Side-chain swaps in a minibinder against a ToxN/AbiQ family toxin

The starting design is a 78-residue, three-helix minibinder that rests its first two helices against a ToxN/AbiQ family toxin from a type III toxin-antitoxin system of Eubacteriales. All structures and binding effects here are inferred by computation, not observed in experiments.

Target sequence: MTTLRFYTMDYQYVQYLQKAELEKRGFSHVPNMDYGKDRKDKFLCGIVLHINNTDYYVPVSSYKLQKPDNLLIHAQNGAVTSSLRFNYMFPIPKEYIFPYDFNNLSNGTYKRLVMQEWNFCNAHREKIYALAERTYRRVLLGKDKGLVANSCDFLYLEQKCREYEQVKQLQEPLTLDRELAAAKEQADRQNAGHTPPMQKQAPRLEK

Starting binder sequence: SLSDLSEEELVDYISEEVHAEGDEDSPVFQIYRALHQARQDRDNDRGRRGSSSSEENEARIQQLMQQLLQMLQQMRQQ

The predicted pose of the binder on its target:
């Protein structure tokens, strides 16, 4: 596992997951994006689990009560400041996840809090990875009905994640054309500007 | 106690209590669904420039949370 980092996420993607879970269950545990008047960013710790070709991210929450499927974050003086809520972790494609640049926060007190949380998470990486995997397995097993009801529906959200990517690809054909053009330009640069050699075979051009 | 909890902490408390009751057809569960919808509606409005819409969303969420807390308290008194 690599170093854990903090991230922000695409607003529209997260709302898509919330809506999908809300329509299926009548409720959703995908993080609420509204920050109220204080404008504190919602951010995630990840990648905490890679499974089914998807990457999971866990909310860093102001929630301070111990639960079986969270990890309390402690300040140096021992006070609980926040927690990682693994029952609320969810899958995010690379296109919709962005590094959180907390070094440029203007609020010094909040910046120090986020830096302390980052240090805590990286000091406890192995436990964080183990808790993410454990929570995933326990939710899929389904024996703890309270946990299942109070967790994201991991498999369903993975399905909706894949569906979201497919819909976006169909709505943005220009992006594919750009990617093909970039790949051609790179190949031309490596081949000194010649045509792609293996896709054009003069002996195979029959008339 | 509950007055010291953030919105996220209160929603978590409500979620655990409502799901412990387990009756998805109950009046308390219907209000719980309304709370989740209202929170999603607030999130959907985040990209808009409308302070009055934001204040209305907050008031609705607060009303639903207060109603849920009262209903849960009554249910615990049996």
């Amino acid at each position: 596992m690599t170093t854990l980092r903090f991230y922000t996420m695409d607003y529209q993607y997260v709302q898509y997951l919330q809506k999908a879970e809300l329509e299926k269950r009548g409720f959703s545990h995908v993080p609420n994006m509204d920050y109220g008047k204080d404008r504190k960013d919602k951010f995630l710790c990840g990648i905490v689990l890679h499974i089914n070709n998807t990457d999971y991210y866990v909310p860093v929450s102001s929630y301070k009560l111990q639960k079986p499927d969270n990890l309390l974050i402690h300040a140096q003086n021992g006070a609980v400041t926040s927690s990682l809520r693994f029952n609320y972790m969810f899958p995010i494609p690379k296109e919709y996840i962005f590094p959180y640049d907390f070094n440029n926060l203007s609020n010094g007190t909040y910046k120090r809090l986020v830096m302390q949380e980052w240090n805590f998470c990286n000091a406890h990486r192995e436990k964080i990875y183990a808790l993410a995997e454990r929570t995933y397995r326990r939710v899929l097993l389904g024996k703890d009905k309270g946990l299942v009801a109070n967790s994201c529906d991991f498999l369903y959200l993975e399905q909706k994640c894949r569906e979201y990517e497919q819909v976006k690809q169909l709505q943005e054909p220009l992006t594919l054309d750009r990617e093909l053009a970039a790949a051609k330009e790179q190949a031309d640069r490596q081949n000194a500007g010649h045509t792609p050699p293996m896709q054009k075979q003069a002996p195979r051009l029959e008339k | 106690s509950l007055s010291d909890l953030s919105e996220e902490e209160l929603v978590d408390y409500i979620s655990e209590e409502v799901h412990a009751e387990g009756d998805e057809d109950s009046p308390v569960f219907q209000i719980y669904r309304a709370l989740h919808q209202a929170r999603q509606d607030r999130d959907n409005d985040r990209g808009r420039r409308g302070s009055s819409s934001s204040e209305e969303n907050e008031a609705r969420i607060q009303q639903l949370m207060q109603q849920l807390l009262q209903m849960l308290q009554q249910m615990r008194q049996q």

On helix 1, binder Asp12 and Glu16 form salt bridges with target Arg85 and Lys67. Binder His19, Phe29, Tyr32 and His36 gather around target Phe27, while the polar far end of helix 2 meets target Tyr11, Gln15 and the loop around Asn32. Every swap is made in the binder, and each mutant is built on and compared with the incumbent, the best design so far.

What comes of Glu9→Gly with His36→Met? Glu9 lies against target Tyr63, and His36 touches target Phe27 and Ser28, hydrogen bonding to the latter's backbone. The mutant ranks far lower and cannot be placed reliably on the target. Glycine may loosen helix 1, and methionine cannot reproduce the ring's hydrogen bond, but the two effects are not separated.

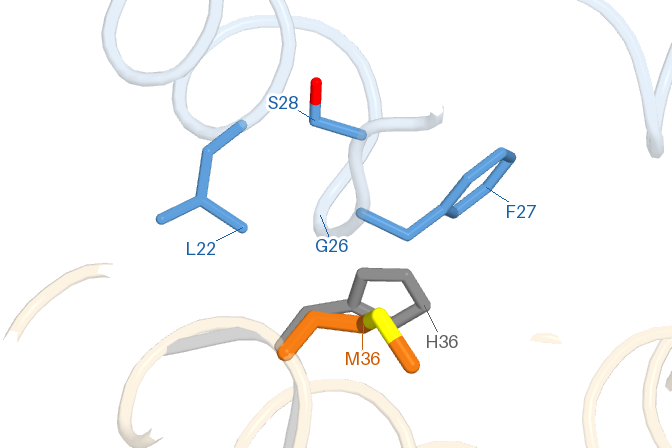
His36→Met overlaid on the earlier pose near target Leu22, Gly26, Phe27 and Ser28, with the old side chain gray, the new one orange and target residues blue. In every panel, a dashed line is a polar contact in that particular model; the text counts only contacts that most of the models share.

How does Asp43→Ser with Asn44→Val fare? Both old residues hydrogen bond to target Gln15 from helix 2, and Asp43 also bonds to target Tyr11, Asn32 and the backbone of Met33 and Asp34. Computed binding goes up, and both swaps are carried forward. Ser43 keeps hydrogen bonds only to target Gln15, which Val44 just grazes. Removing a negative charge near target Asp34 may outweigh the lost bonds, though neither swap is tested alone.

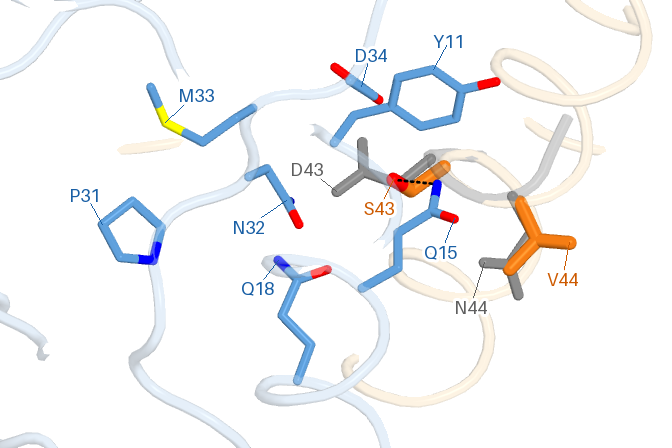
Asp43→Ser and Asn44→Val beside target Tyr11, Gln15, Asn32, Met33 and Asp34.

What about Arg33→Asn with Gln40→Thr? On helix 2 of the incumbent, Arg33 rests on target Gly26, and Gln40 on target Lys19 and Leu22. The modelled interaction gets much weaker. The binder adopts a different pose, with Asn33 hydrogen bonding to the backbone of target Gly26 and Thr40 meeting target Ser28, His29, Pro31 and Tyr88. The shorter side chains may no longer support the earlier seating.

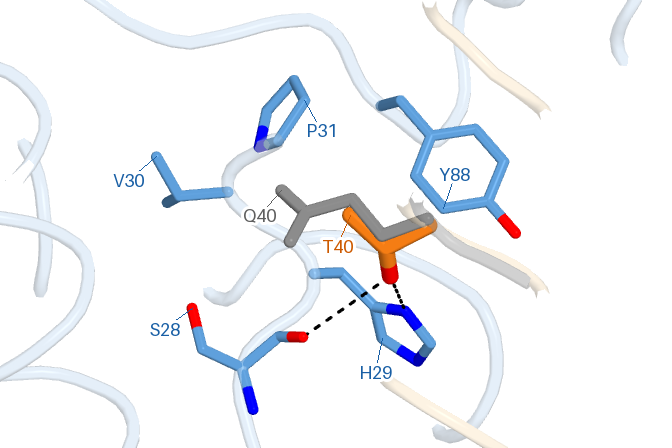
Gln40→Thr near target Ser28, His29, Pro31 and Tyr88, with the old binder overlaid on the new pose.

What follows from Gln40→Phe with Gly47→His? Gln40 touches target Lys19 and Leu22, while Gly47, further along helix 2, has no lasting partner. The mutant ranks higher and becomes the incumbent. Phe40 spreads across target Gln15, Gln18, Lys19 and Leu22, and His47 leans on target Tyr11. Both rings plausibly bury more of this target helix, so either may contribute.

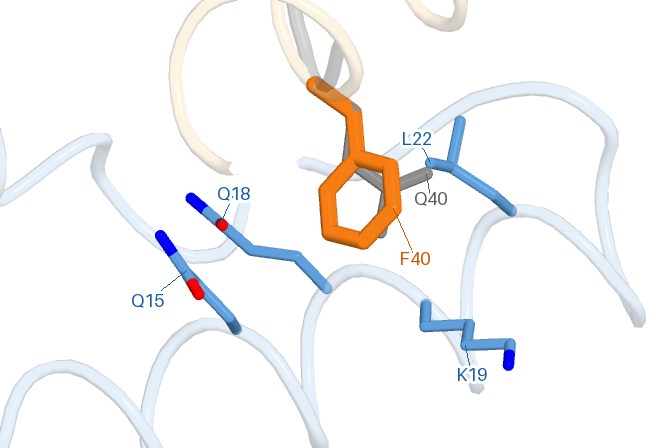
Gln40→Phe with target Gln15, Gln18, Lys19 and Leu22.

Where does His19→Phe with Ser52→Thr rank? His19, on helix 1, contacts target Phe27 and Ala149, and Ser52, in a loop, skims target Lys37. It ranks lower. Phe19 keeps the same neighbours, Thr52 has none, and binder Ser43 gains a hydrogen bond to target Asp34. These contacts do not explain the drop.

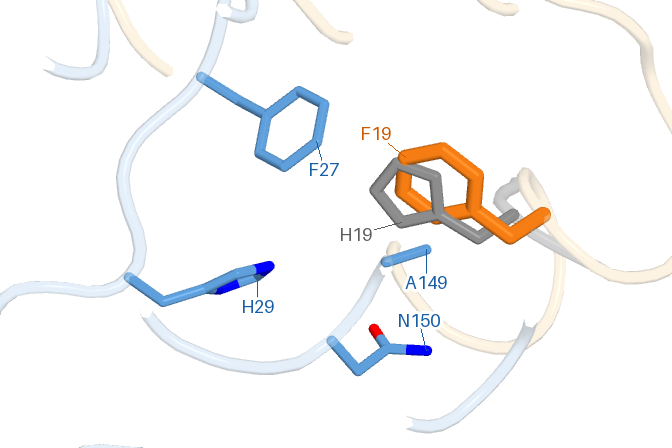
His19→Phe among target Phe27, His29, Ala149 and Asn150.

What is the effect of Phe40→Asn with Arg46→Tyr? Phe40 covers the target helix from Gln15 to Leu22, and Arg46, also on helix 2, lies against target Gly36. Computed binding goes down. Asn40 reaches only target Leu22, and Tyr46 rests on target Asp34. Losing the broad nonpolar ring is a likely cause, although the tyrosine may share responsibility.

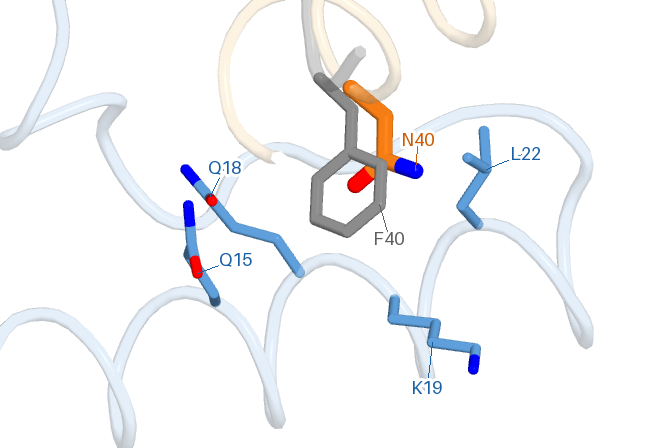
Phe40→Asn with target Gln15, Gln18, Lys19 and Leu22.

How does the design respond to Glu16→Gln with Arg33→Lys? Glu16 pairs with target Lys67, and Arg33 touches target Gly26. The pair is predicted to be tolerated, and the incumbent stays. Gln16 only brushes target Lys67 and Asn150, while Lys33 preserves the glycine contact, suggesting that the salt bridge is dispensable.

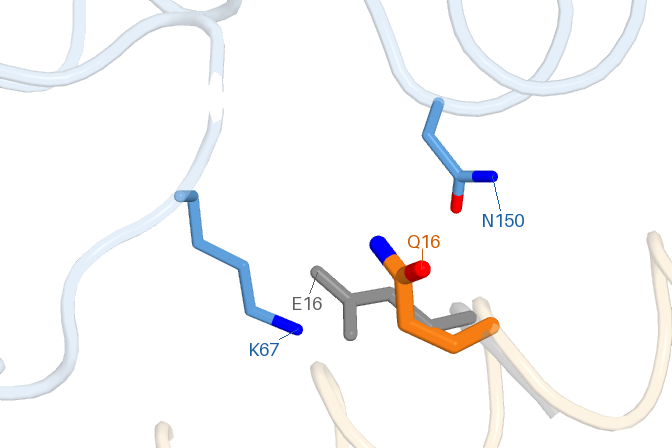
Glu16→Gln near target Lys67 and Asn150.

What happens with Arg39→Met and Glu56→Arg? Arg39, on helix 2, grazes target Asn32, and Glu56, on helix 3, has no regular target partner. Computed binding holds about level, so neither is kept. Both new side chains lack stable contacts, which probably explains the result, and a new hydrogen bond from binder His47 to target Asp34 brings no evident gain.

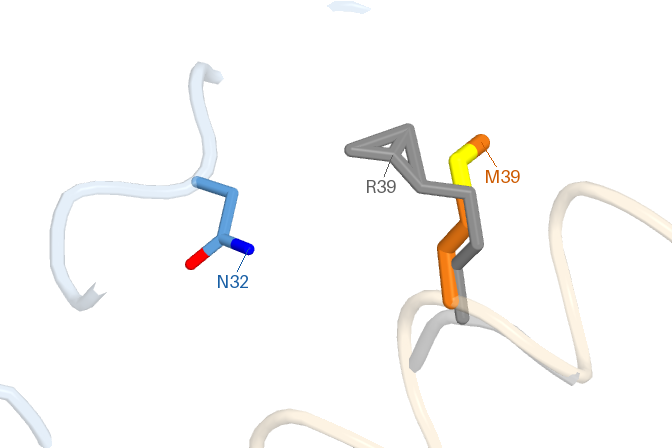
Arg39→Met near target Asn32.

What do Ser15→Asp and Ser51→Arg do? Ser15, on helix 1, hydrogen bonds to target Asn150, while loop residue Ser51 is unengaged. The mutant ranks about the same and is set aside. Asp15 lies against target His29 instead, and Arg51 stays free, so one modest contact may replace another.

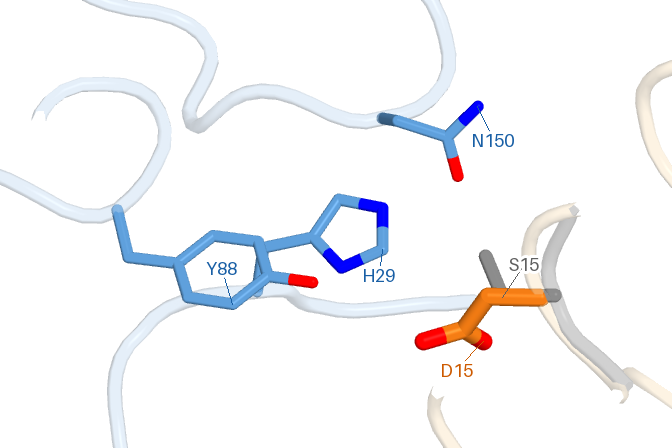
Ser15→Asp near target His29, Tyr88 and Asn150, with the old binder overlaid on the new pose.

How does Glu21→Leu with Glu56→Arg compare? Neither glutamate, on helices 1 and 3 respectively, keeps hold of the target. The modelled interaction is essentially unchanged, and the incumbent remains. The replacements find no partners either, as expected outside the interface.

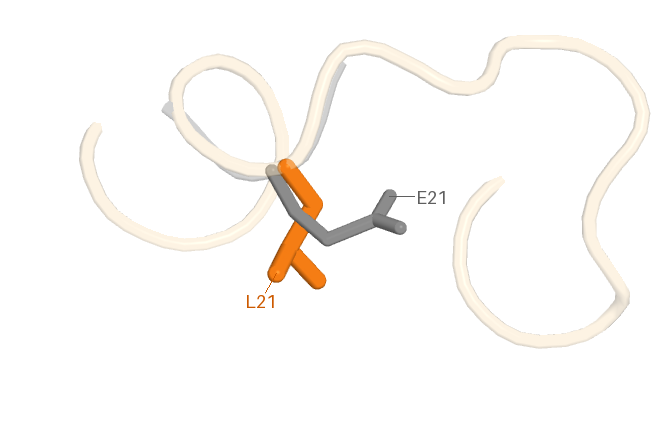
Glu21→Leu, with no target residue close enough to draw.

And if Glu56→Arg comes with Gln73→Ala? Both positions are on helix 3 and lack persistent target contacts. Computed binding hardly moves, and neither swap is retained. Arg56 and Ala73 are also unengaged, suggesting that these sites matter little for recognition.

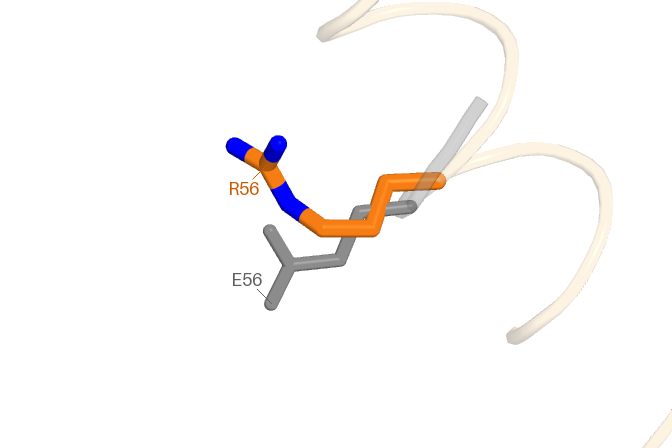
Glu56→Arg, with no target residue within drawing range.

What results from Asp12→Arg with Arg42→Thr? Asp12 pairs with target Arg85 and hydrogen bonds to target Tyr88, while Arg42, on helix 2, skims target Asn32. The mutant ranks about level and is not adopted. Arg12 leans on target Tyr88, near the like charge of Arg85, and Thr42 has no partner. New contacts from binder Leu5, Glu8 and Glu9 to target Tyr63, Asn32 and Ser61 may offset the lost salt bridge.

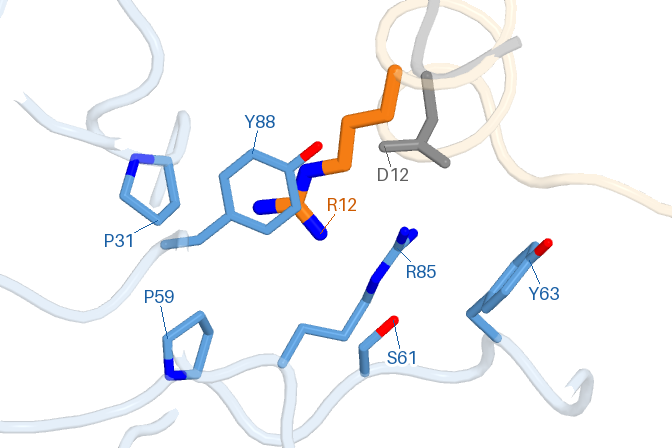
Asp12→Arg near target Ser61, Tyr63, Arg85 and Tyr88.

How does Asp12→Asn with Arg33→Met turn out? Asp12 engages target Arg85 and Tyr88, and Arg33 rests on target Gly26. The pair is predicted to be severely damaging, and no dependable bound arrangement emerges. The cause is unclear, since other mutants replace either residue without a net penalty.

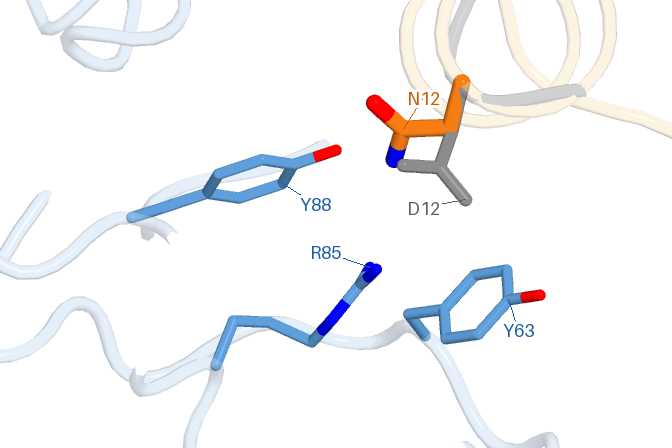
Asp12→Asn overlaid on the earlier pose near target Tyr63, Arg85 and Tyr88.

What about Glu16→Leu with Arg46→Ser? Glu16 bridges to target Lys67, and Arg46 touches target Gly36. Computed binding stays similar, leaving the incumbent in place. Leu16 brushes target Tyr63 and Asn150, and Ser46 skims the target loop from Met33 to Gly36. Binder His36 and Arg39 add contacts with target Leu22 and Asn32, perhaps compensating.

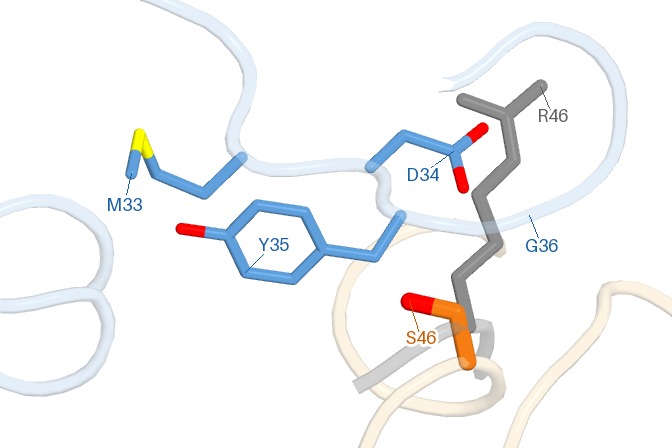
Arg46→Ser beside target Met33, Asp34, Tyr35 and Gly36.

Where does Asp12→Trp with Arg39→Asn land? Asp12 holds target Arg85 and Tyr88, and Arg39 lightly meets target Asn32. The mutant ranks alongside the incumbent without replacing it. Trp12 settles against target Tyr63 and Tyr88, Asn39 hydrogen bonds to target Tyr35, and binder Ser43 and His47 bond to target Asp34. Aromatic contact and these bonds may stand in for the charge pair.

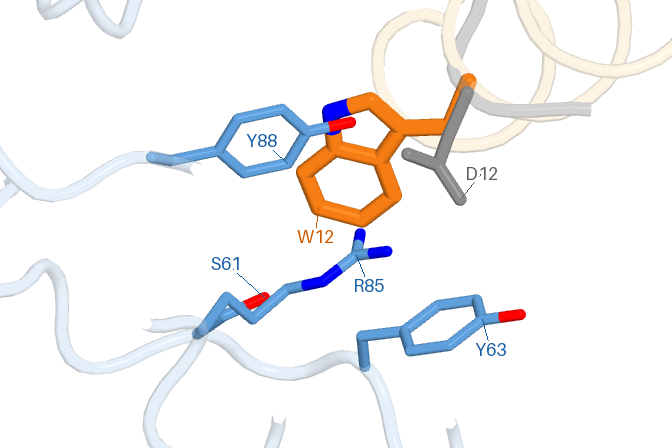
Asp12→Trp among target Ser61, Tyr63, Arg85 and Tyr88.

What comes of Glu16→Asp with Arg33→Leu? The old residues meet target Lys67 and Gly26, respectively. The modelled interaction is about as strong, and the incumbent stands. Asp16 touches target Lys67, pairs with target Arg85 and hydrogen bonds to target Tyr63 and Asn150, while Leu33 covers target Gly26 and Phe27. Binder Asp12 and Ser15 lose their hydrogen bonds, which may cancel the gains.

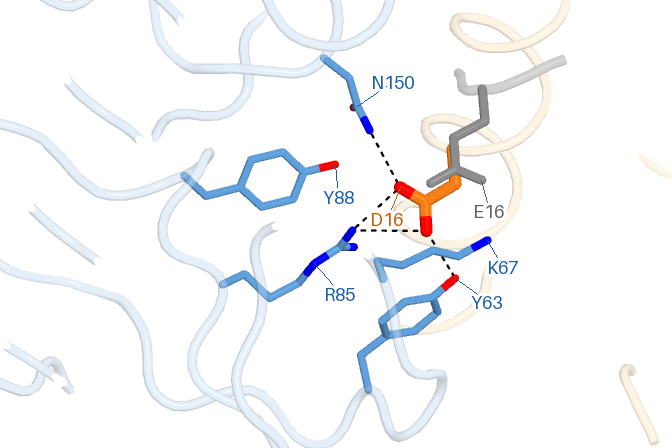
Glu16→Asp near target Tyr63, Lys67, Arg85, Tyr88 and Asn150.

The best design overall carries Gln40→Phe, Asp43→Ser, Asn44→Val and Gly47→His. It ranks far higher than the start, and its interface is predicted with confidence.

Final binder sequence: SLSDLSEEELVDYISEEVHAEGDEDSPVFQIYRALHQARFDRSVDRHRRGSSSSEENEARIQQLMQQLLQMLQQMRQQ

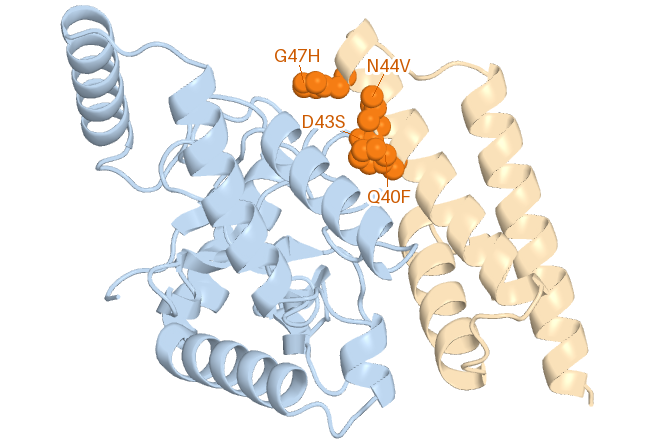
The final complex, with the target pale blue, the binder pale orange and side chains that differ from the start as orange spheres.

The predictions favor a binder whose second helix covers the target from Tyr11 to Leu22, with rings at positions 40 and 47, a small neutral hydrogen-bonding residue at 43 and valine at 44, though these gains come in pairs. They also favor keeping binder His19, Phe29, Tyr32 and His36 around target Phe27. Mutants replacing either histidine rank lower, while the other two residues are untested.

Binder positions 12, 15, 16 and 33 accept some different chemistry without predicted gain, and the helix 1 salt bridges appear replaceable. The predictions argue against short polar side chains at 40, glycine at 9 combined with methionine at 36, and asparagine at 12 combined with methionine at 33.